Target, a phage gp6-like head-tail connector protein from Lactobacillales: MDNYKLLELLKLKLGISTDLRDKFLKSLLSAVESEIENVLGITLDNNRTDHTHFIVDYAYHRYTNRESASIPRHLQWRMHNLALEAKEDEHVE

Starting binder, a nanobody: QVQLQESGGGLVQAGGSLRLSCAVSGIISSILGIYWYRQAPGKQRELVAIIANDGRIRYADSAKGRFTISRDNTKNTVYLQMDNLKPEDTAVYYCNAWTDTGRYWGQGTQVTVSS

Backbone model:
């Protein structure tokens, strides 16, 4: 993923204007990206706005809620939809 | 709260078949989908298959063509039919309920495929 685009979006959402935390924030974004790809079994695409926005929102949650293991309701729904909106070659009922 | 219990694991020879069951109880109306994962010794847990409440199904590449996920709503049970099993399918298999309030895990069932 394009770390500079994601980093700028995350900093904007956190209200951080300094570069002092950039290494940490980049590491967090990378960890989040790997976690999402592994959990959902998908490849994240830098050209998909739903992917880039979700990575930033999930990283924001991780940064602001370090003591909580739970994922907010809206992120649960978005993760589920991402997992099923990955391109499928067949559908069986 | 949602509770999950896997069953149907065991020892099977390569080329054989097993059907895993995931019995679901509790607040079932909150469930968005049931996900099957597996974890082999020394490896990261990986997605196997998904069946959504609305009927959409997705398989991981490793499962396509050999595994079939299905649901029996009268028994609140999701199945994973595993055919043409290989030694590399040896793992603990977990079902997981994705709900609007969180994710709930079963305890897992061991599948061992011998050569």

The site centres on a helical stretch of the target that presents Arg73, Trp77, Met79, His80, Ala83 and Leu84, with Val39 and Leu40 alongside. All three of the nanobody's binding loops (CDR1, CDR2 and CDR3) reach it, while framework residues Tyr37, Gln44 and Leu47 meet the target around Asn38 to Gly41. Numbering is sequential along each chain and follows no antibody scheme. Every structure and verdict here comes from computation rather than measurement.

## Design 1

Consider L32Q, I57R and R103T in the starting binder. Do they raise, lower or preserve predicted binding?

Result: They lower it sharply, so the starting design stays.

Binder Leu32, in CDR1, lies against target Trp77 and His80 and makes a backbone hydrogen bond with His80. Binder Ile57 has no steady partner, and Arg103 only grazes the target. A flexible glutamine may fit those two rings less well, but the variant has no reliable pose, and the three mutations cannot be separated.

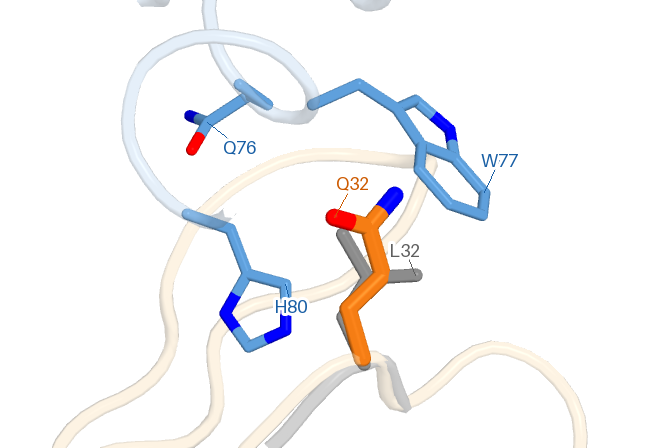
L32Q on the earlier pose, with the old side chain gray, the new one orange, and target Gln76, Trp77 and His80 blue. In every panel, a dashed line is a polar contact in that particular model; some don't hold up in repeat predictions, and the text doesn't count them.

## Design 2

Is the Y35F, A52I, R56P variant predicted to strengthen or weaken binding?

Result: It is predicted to weaken binding greatly and is set aside.

Binder Tyr35, in CDR1, hydrogen-bonds to target His80 and rests against His80 and Ala83. Phenylalanine keeps the ring but lacks the hydroxyl. In CDR2, binder Ala52 and Arg56 both touch target Leu84, where isoleucine could crowd the fit and proline could bend the loop. No dependable pose emerges to confirm these inferences.

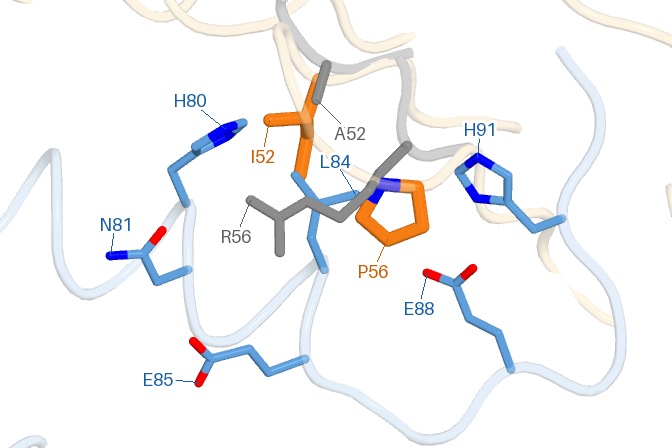
R56P and A52I on the earlier pose, near target His80, Asn81 and Leu84.

## Design 3

Do R58K, G102S and R103K hurt or help the binder's predicted binding?

Result: They hurt, and the starting design remains the best so far.

Binder Arg58, in CDR2, hydrogen-bonds to the backbone of target Leu40, Gly41 and Ala83. Lysine keeps the charge but lacks arginine's broad array of donors, and it lies against target Glu88 instead. CDR3 gains contacts with target Gln76: binder Ser102 and Thr99 form backbone hydrogen bonds with it, while Lys103 and Trp98 press against it. The lost Arg58 bonds plausibly outweigh these gains.

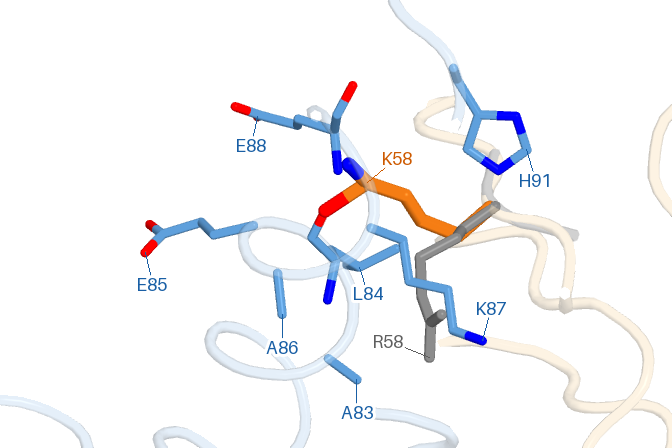
R58K beside target Ala83, Leu84, Ala86 and Glu88.

## Design 4

Could you say whether Y35I, I57T and D100E are expected to be favourable for binding?

Result: No, the prediction is strongly unfavourable, and none is kept.

Isoleucine at binder position 35 removes both the ring and the hydroxyl that meet target His80. Binder Asp100, in CDR3, forms a salt bridge with target Arg73 and touches Trp77. Glutamate preserves the charge but carries it one carbon farther out, which may spoil the geometry. Binder Ile57 has no steady contact to lose. The variant cannot be placed with confidence.

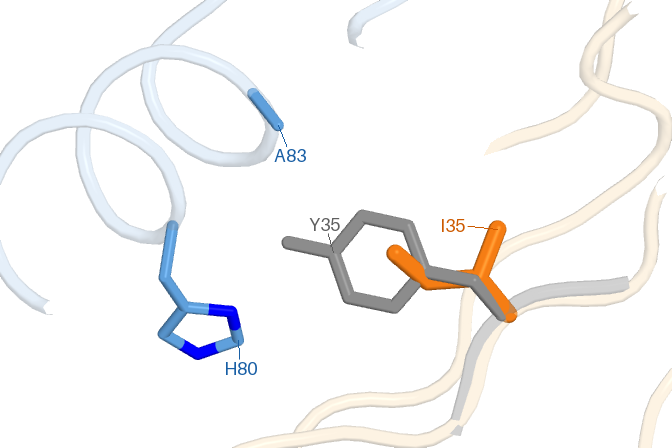
Y35I on the earlier pose, with target His80 and Ala83.

## Design 5

Do Y35N, A52L and W98Y favour or disfavour modelled binding?

Result: They disfavour it heavily and are dropped.

Binder Trp98, in CDR3, covers a largely nonpolar patch formed by target Val39, Leu40, Met79 and His80. Tyrosine offers less surface there, binder Asn35 removes another ring from beside target His80, and binder Leu52 adds bulk near target Leu84. Thinner aromatic packing is a reasonable explanation, though the new pose is uncertain.

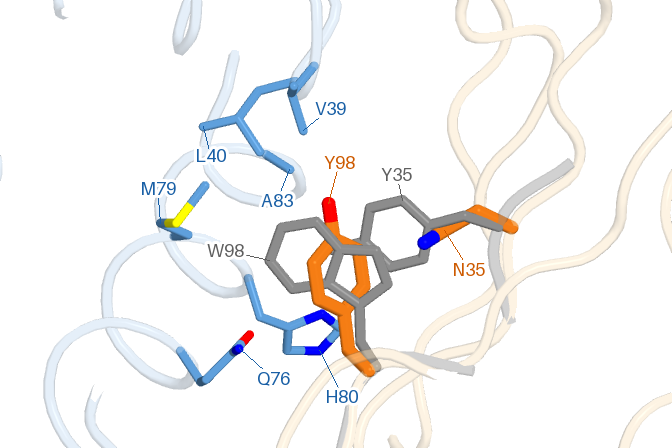
W98Y and Y35N on the earlier pose, with target Val39, Leu40, Met79 and His80.

## Design 6

Is it true that L32I, G55P and G102V would leave predicted binding unaffected?

Result: No, predicted binding rises. All three carry forward into the new best design so far.

Binder Ile32 keeps leucine's contacts with target Trp77 and His80, and binder Pro55, in CDR2, only brushes target His91. Binder Val102 and Thr99 gain backbone hydrogen bonds with target Gln76. Binder Trp98 trades target Leu40 for Gln76, and binder Ile50 now reaches target Ala83. Replacing two flexible glycines may steady the loops, but no single mutation can claim the gain.

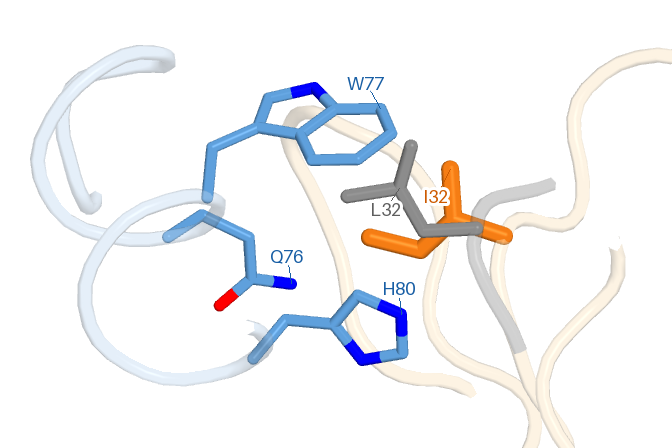
L32I beside target Gln76, Trp77 and His80.

## Design 7

Consider W98A, D100G and R103N, made in Design 6. Do they raise, lower or preserve computed binding?

Result: They lower it steeply, so Design 6 stands.

All three lie in CDR3. Alanine cannot span target Val39, Gln76, Met79 and His80 as binder Trp98 does, and glycine has no charge to pair with target Arg73. Binder Arg103 has only glancing contacts to lose. The loop probably gives up most of its grip, and no convincing pose is found.

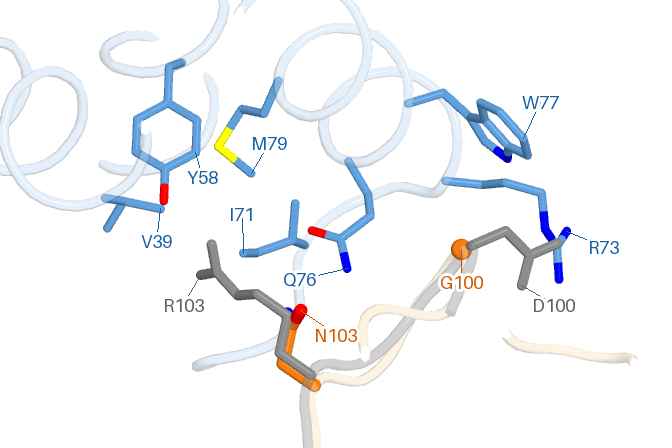
D100G and R103N on the earlier pose, near target Ile71, Arg73, Gln76 and Trp77.

## Design 8

Is the I32L, Y35S, D100Y variant predicted to strengthen or weaken binding?

Result: It is predicted to weaken binding severely and is discarded.

Leucine at binder position 32 already fits in the starting design, so suspicion falls on the other mutations. Binder Ser35 is probably too short to reach target His80, and binder Tyr100 cannot form the salt bridge with target Arg73. The new contacts remain unresolved.

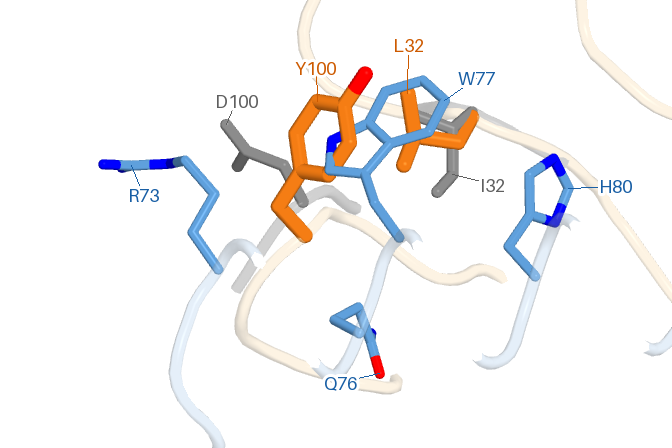
D100Y and I32L on the earlier pose, with target Arg73, Trp77 and His80.

## Design 9

Do Y35N, R58M and W98N hurt or help predicted binding?

Result: They hurt badly, and Design 6 remains the best so far.

Two binder aromatics that meet target His80 become small amides. Methionine at binder position 58 keeps much of arginine's length, but its side chain cannot donate hydrogen bonds to the target backbone. Any of these losses could explain why the variant finds no clear pose.

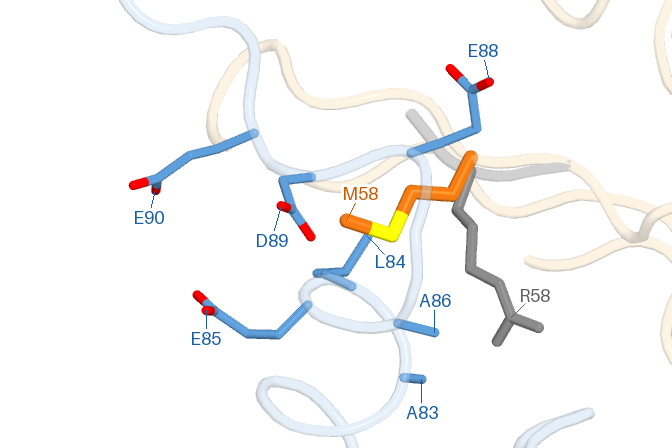
R58M on the earlier pose, near target Ala83, Leu84 and Glu88.

## Design 10

Could you say whether I32L, R58G and D100R are favourable for modelled binding?

Result: No, they are highly unfavourable in the model and are not kept.

Glycine removes the binder side chain that links the backbone of target Leu40 and Gly41 with Ala83. Binder Arg100 would put a positive charge beside target Arg73, probably turning attraction into repulsion. Both seem likelier causes than the return to Leu32, although the pose is too uncertain to tell.

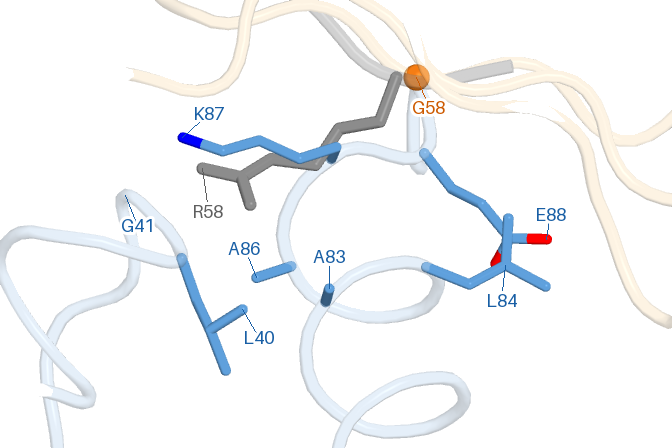
R58G with target Leu40, Gly41, Ala83 and Leu84.

## Design 11

Do I32L, D100M and R103T favour or disfavour predicted binding?

Result: They strongly disfavour it, leaving Design 6 in place.

Methionine at binder position 100 could still lie against target Trp77, but it offers target Arg73 no negative charge. Binder Thr103 shortens a side chain that skims target Val39, Ile71 and their neighbours, while binder Leu32 restores the starting residue. With no trustworthy pose, the lost salt bridge is only a plausible cause.

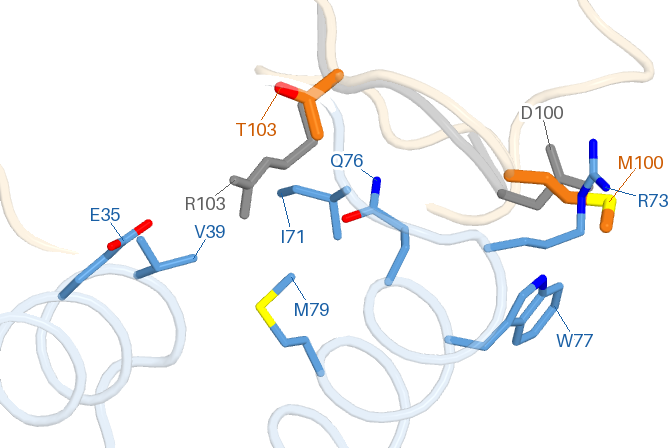
D100M and R103T on the earlier pose, near target Val39, Ile71, Arg73 and Trp77.

## Design 12

Is it true that I50V, R58F and R103D would leave computed binding unaffected?

Result: No, computed binding falls a long way, and the mutations are dropped.

Valine trims binder Ile50, which sits in CDR2 against target Ala83 and Leu84. Phenylalanine cannot replace the hydrogen bonds of binder Arg58. Aspartate reverses the charge at binder position 103, where nearby target Glu35 may repel it. No settled pose shows which effect dominates.

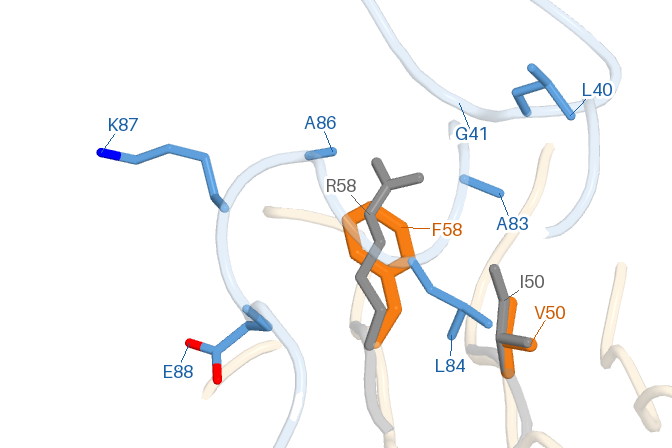
R58F and I50V on the earlier pose, with target Leu40, Gly41, Ala83 and Leu84.

## Design 13

Consider R58H, Y59K and W98M. Do they raise, lower or preserve expected binding?

Result: They lower it greatly, so none carries forward.

Histidine probably lacks the reach of binder Arg58 toward the target backbone. Methionine is nonpolar, but it lacks the broad, flat face that binder Trp98 presents to target Val39, Gln76, Met79 and His80. Binder Tyr59 makes no steady contact, so its part is unexplained. The variant has no reliable placement.

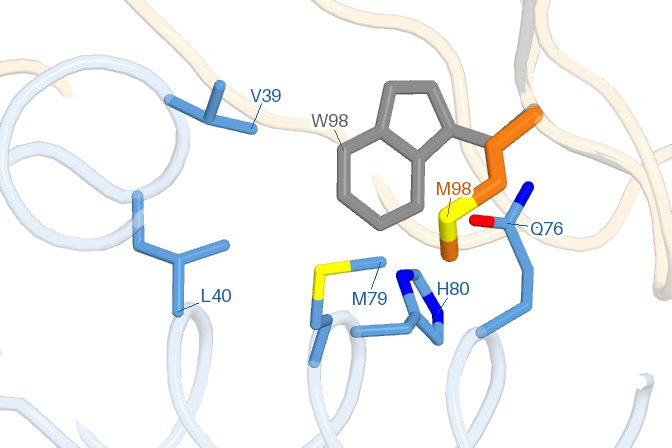
W98M on the earlier pose, with target Val39, Gln76, Met79 and His80.

## Design 14

Is the I32R, R56Y, I57A variant predicted to strengthen or weaken binding?

Result: It is predicted to weaken binding by a wide margin, and Design 6 stays.

Arginine puts a long, charged chain where the compact binder Ile32 meets target Trp77 and His80. In Design 6, binder Arg56 hydrogen-bonds to target Asn81 and lies along Leu84, a pairing that a rigid tyrosine may not reproduce. Binder Ile57 merely grazes the target's tail. These are inferences, since the new pose is unresolved.

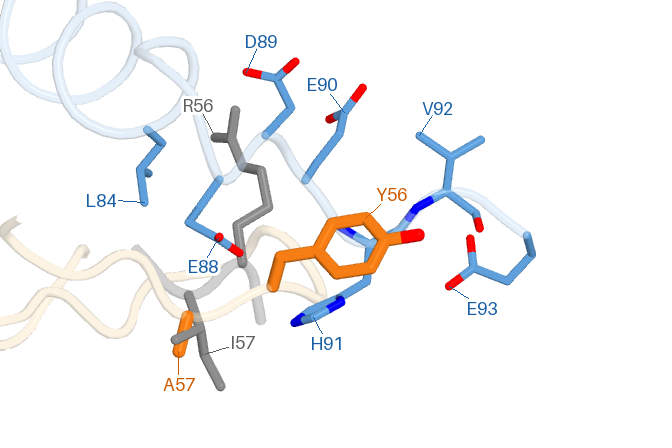
R56Y and I57A on the earlier pose, near target Leu84, Glu88, Asp89 and His91.

## Design 15

Do A52S, R56N and D100Y hurt or help modelled binding?

Result: They hurt a great deal and are set aside.

Serine adds a hydroxyl where binder Ala52 touches the nonpolar target Leu84. Binder Asn56 may be too short to engage both target Asn81 and Leu84, and binder Tyr100 removes the charge facing target Arg73. The model offers no firm pose to distinguish these effects.

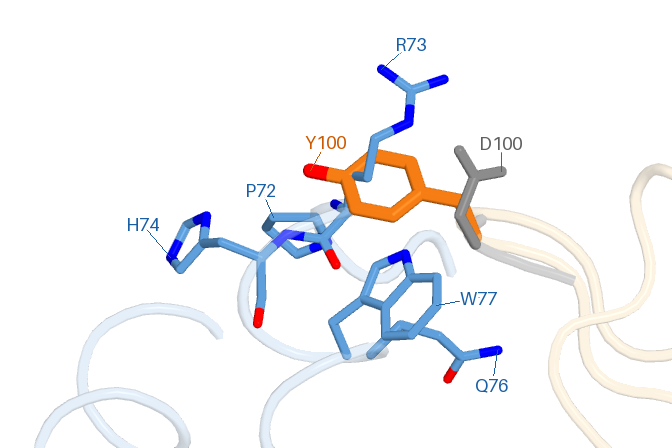
D100Y on the earlier pose, beside target Arg73, Gln76 and Trp77.

## Design 16

Could you say whether S30Y, I32T and V102G are favourable for predicted binding?

Result: Yes, they are predicted to be favourable, and this becomes the best design so far.

In CDR1, binder Tyr30 rests against target Arg73, whereas serine has no steady partner. An aromatic ring generally suits arginine's flat, charged end. Binder Thr32 is branched like isoleucine but carries a hydroxyl, and it hydrogen-bonds to target Gln76 and His80 while touching Gln76 and Trp77. Back at glycine, binder position 102 loses its backbone bond with target Gln76 and only skims Ala69 and Ser70.

The pose also shifts. Binder Ala52 and Asn53 reach target Trp77, and binder Tyr35 regains target Ala83. Binder Tyr37 loses its packing against target Val39, and binder Leu47 and Arg58 let go of target Gly41. The gain belongs to the three mutations together.

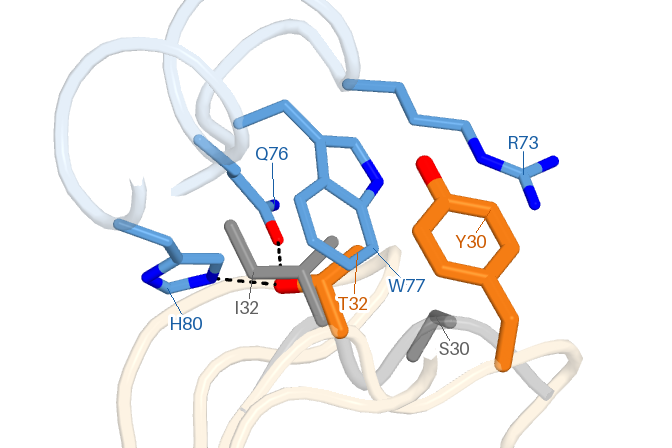
I32T and S30Y, with the old binder laid onto the new pose, beside target Arg73, Gln76, Trp77 and His80.

## The overall best

Design 16 is the best overall, with predicted binding far better than that of the start. It differs by S30Y, L32T and G55P.

Its sequence: QVQLQESGGGLVQAGGSLRLSCAVSGIISYITGIYWYRQAPGKQRELVAIIANDPRIRYADSAKGRFTISRDNTKNTVYLQMDNLKPEDTAVYYCNAWTDTGRYWGQGTQVTVSS

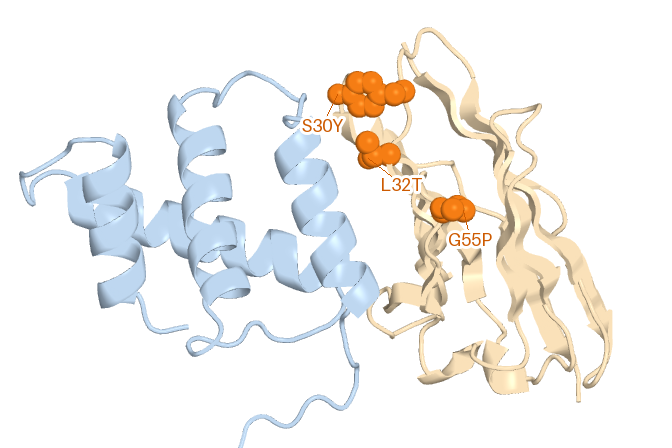
The whole final complex, with the target pale blue, the binder pale orange and the side chains that differ from the start as orange spheres.

## What this target wants

The predictions favour aromatic side chains around target His80. Binder Tyr35 supplies a ring and a hydrogen bond, and binder Trp98 spreads across target Val39, Ile71, Gln76, Met79 and His80. In CDR1 they favour a compact, uncharged residue at position 32, with the best design pairing threonine there with Tyr30 against target Arg73. Binder Thr99 adds a backbone hydrogen bond with target Gln76, and framework Tyr37 bonds to the backbone of target Val39.

In CDR2, the predictions favour long hydrogen-bond donors alongside nonpolar packing. Binder Arg56 engages target Asn81 and Leu84, while binder Arg58 bonds to the backbone of target Ala83 and forms a salt bridge with Glu88. Binder Ile50 covers target Ala83 and Leu84, and binder residues 52 to 54 lie against target Trp77.

The predictions argue against replacing binder Tyr35, Arg56, Arg58 or Trp98, even with close relatives where tried, and against long polar side chains at position 32. Every design that alters binder Ala52, Asp100 or Arg103 also fares worse, although Asp100 is not among the main contacts in the final pose. Because mutations always come in threes, these preferences are patterns across designs, and none is established for a single residue.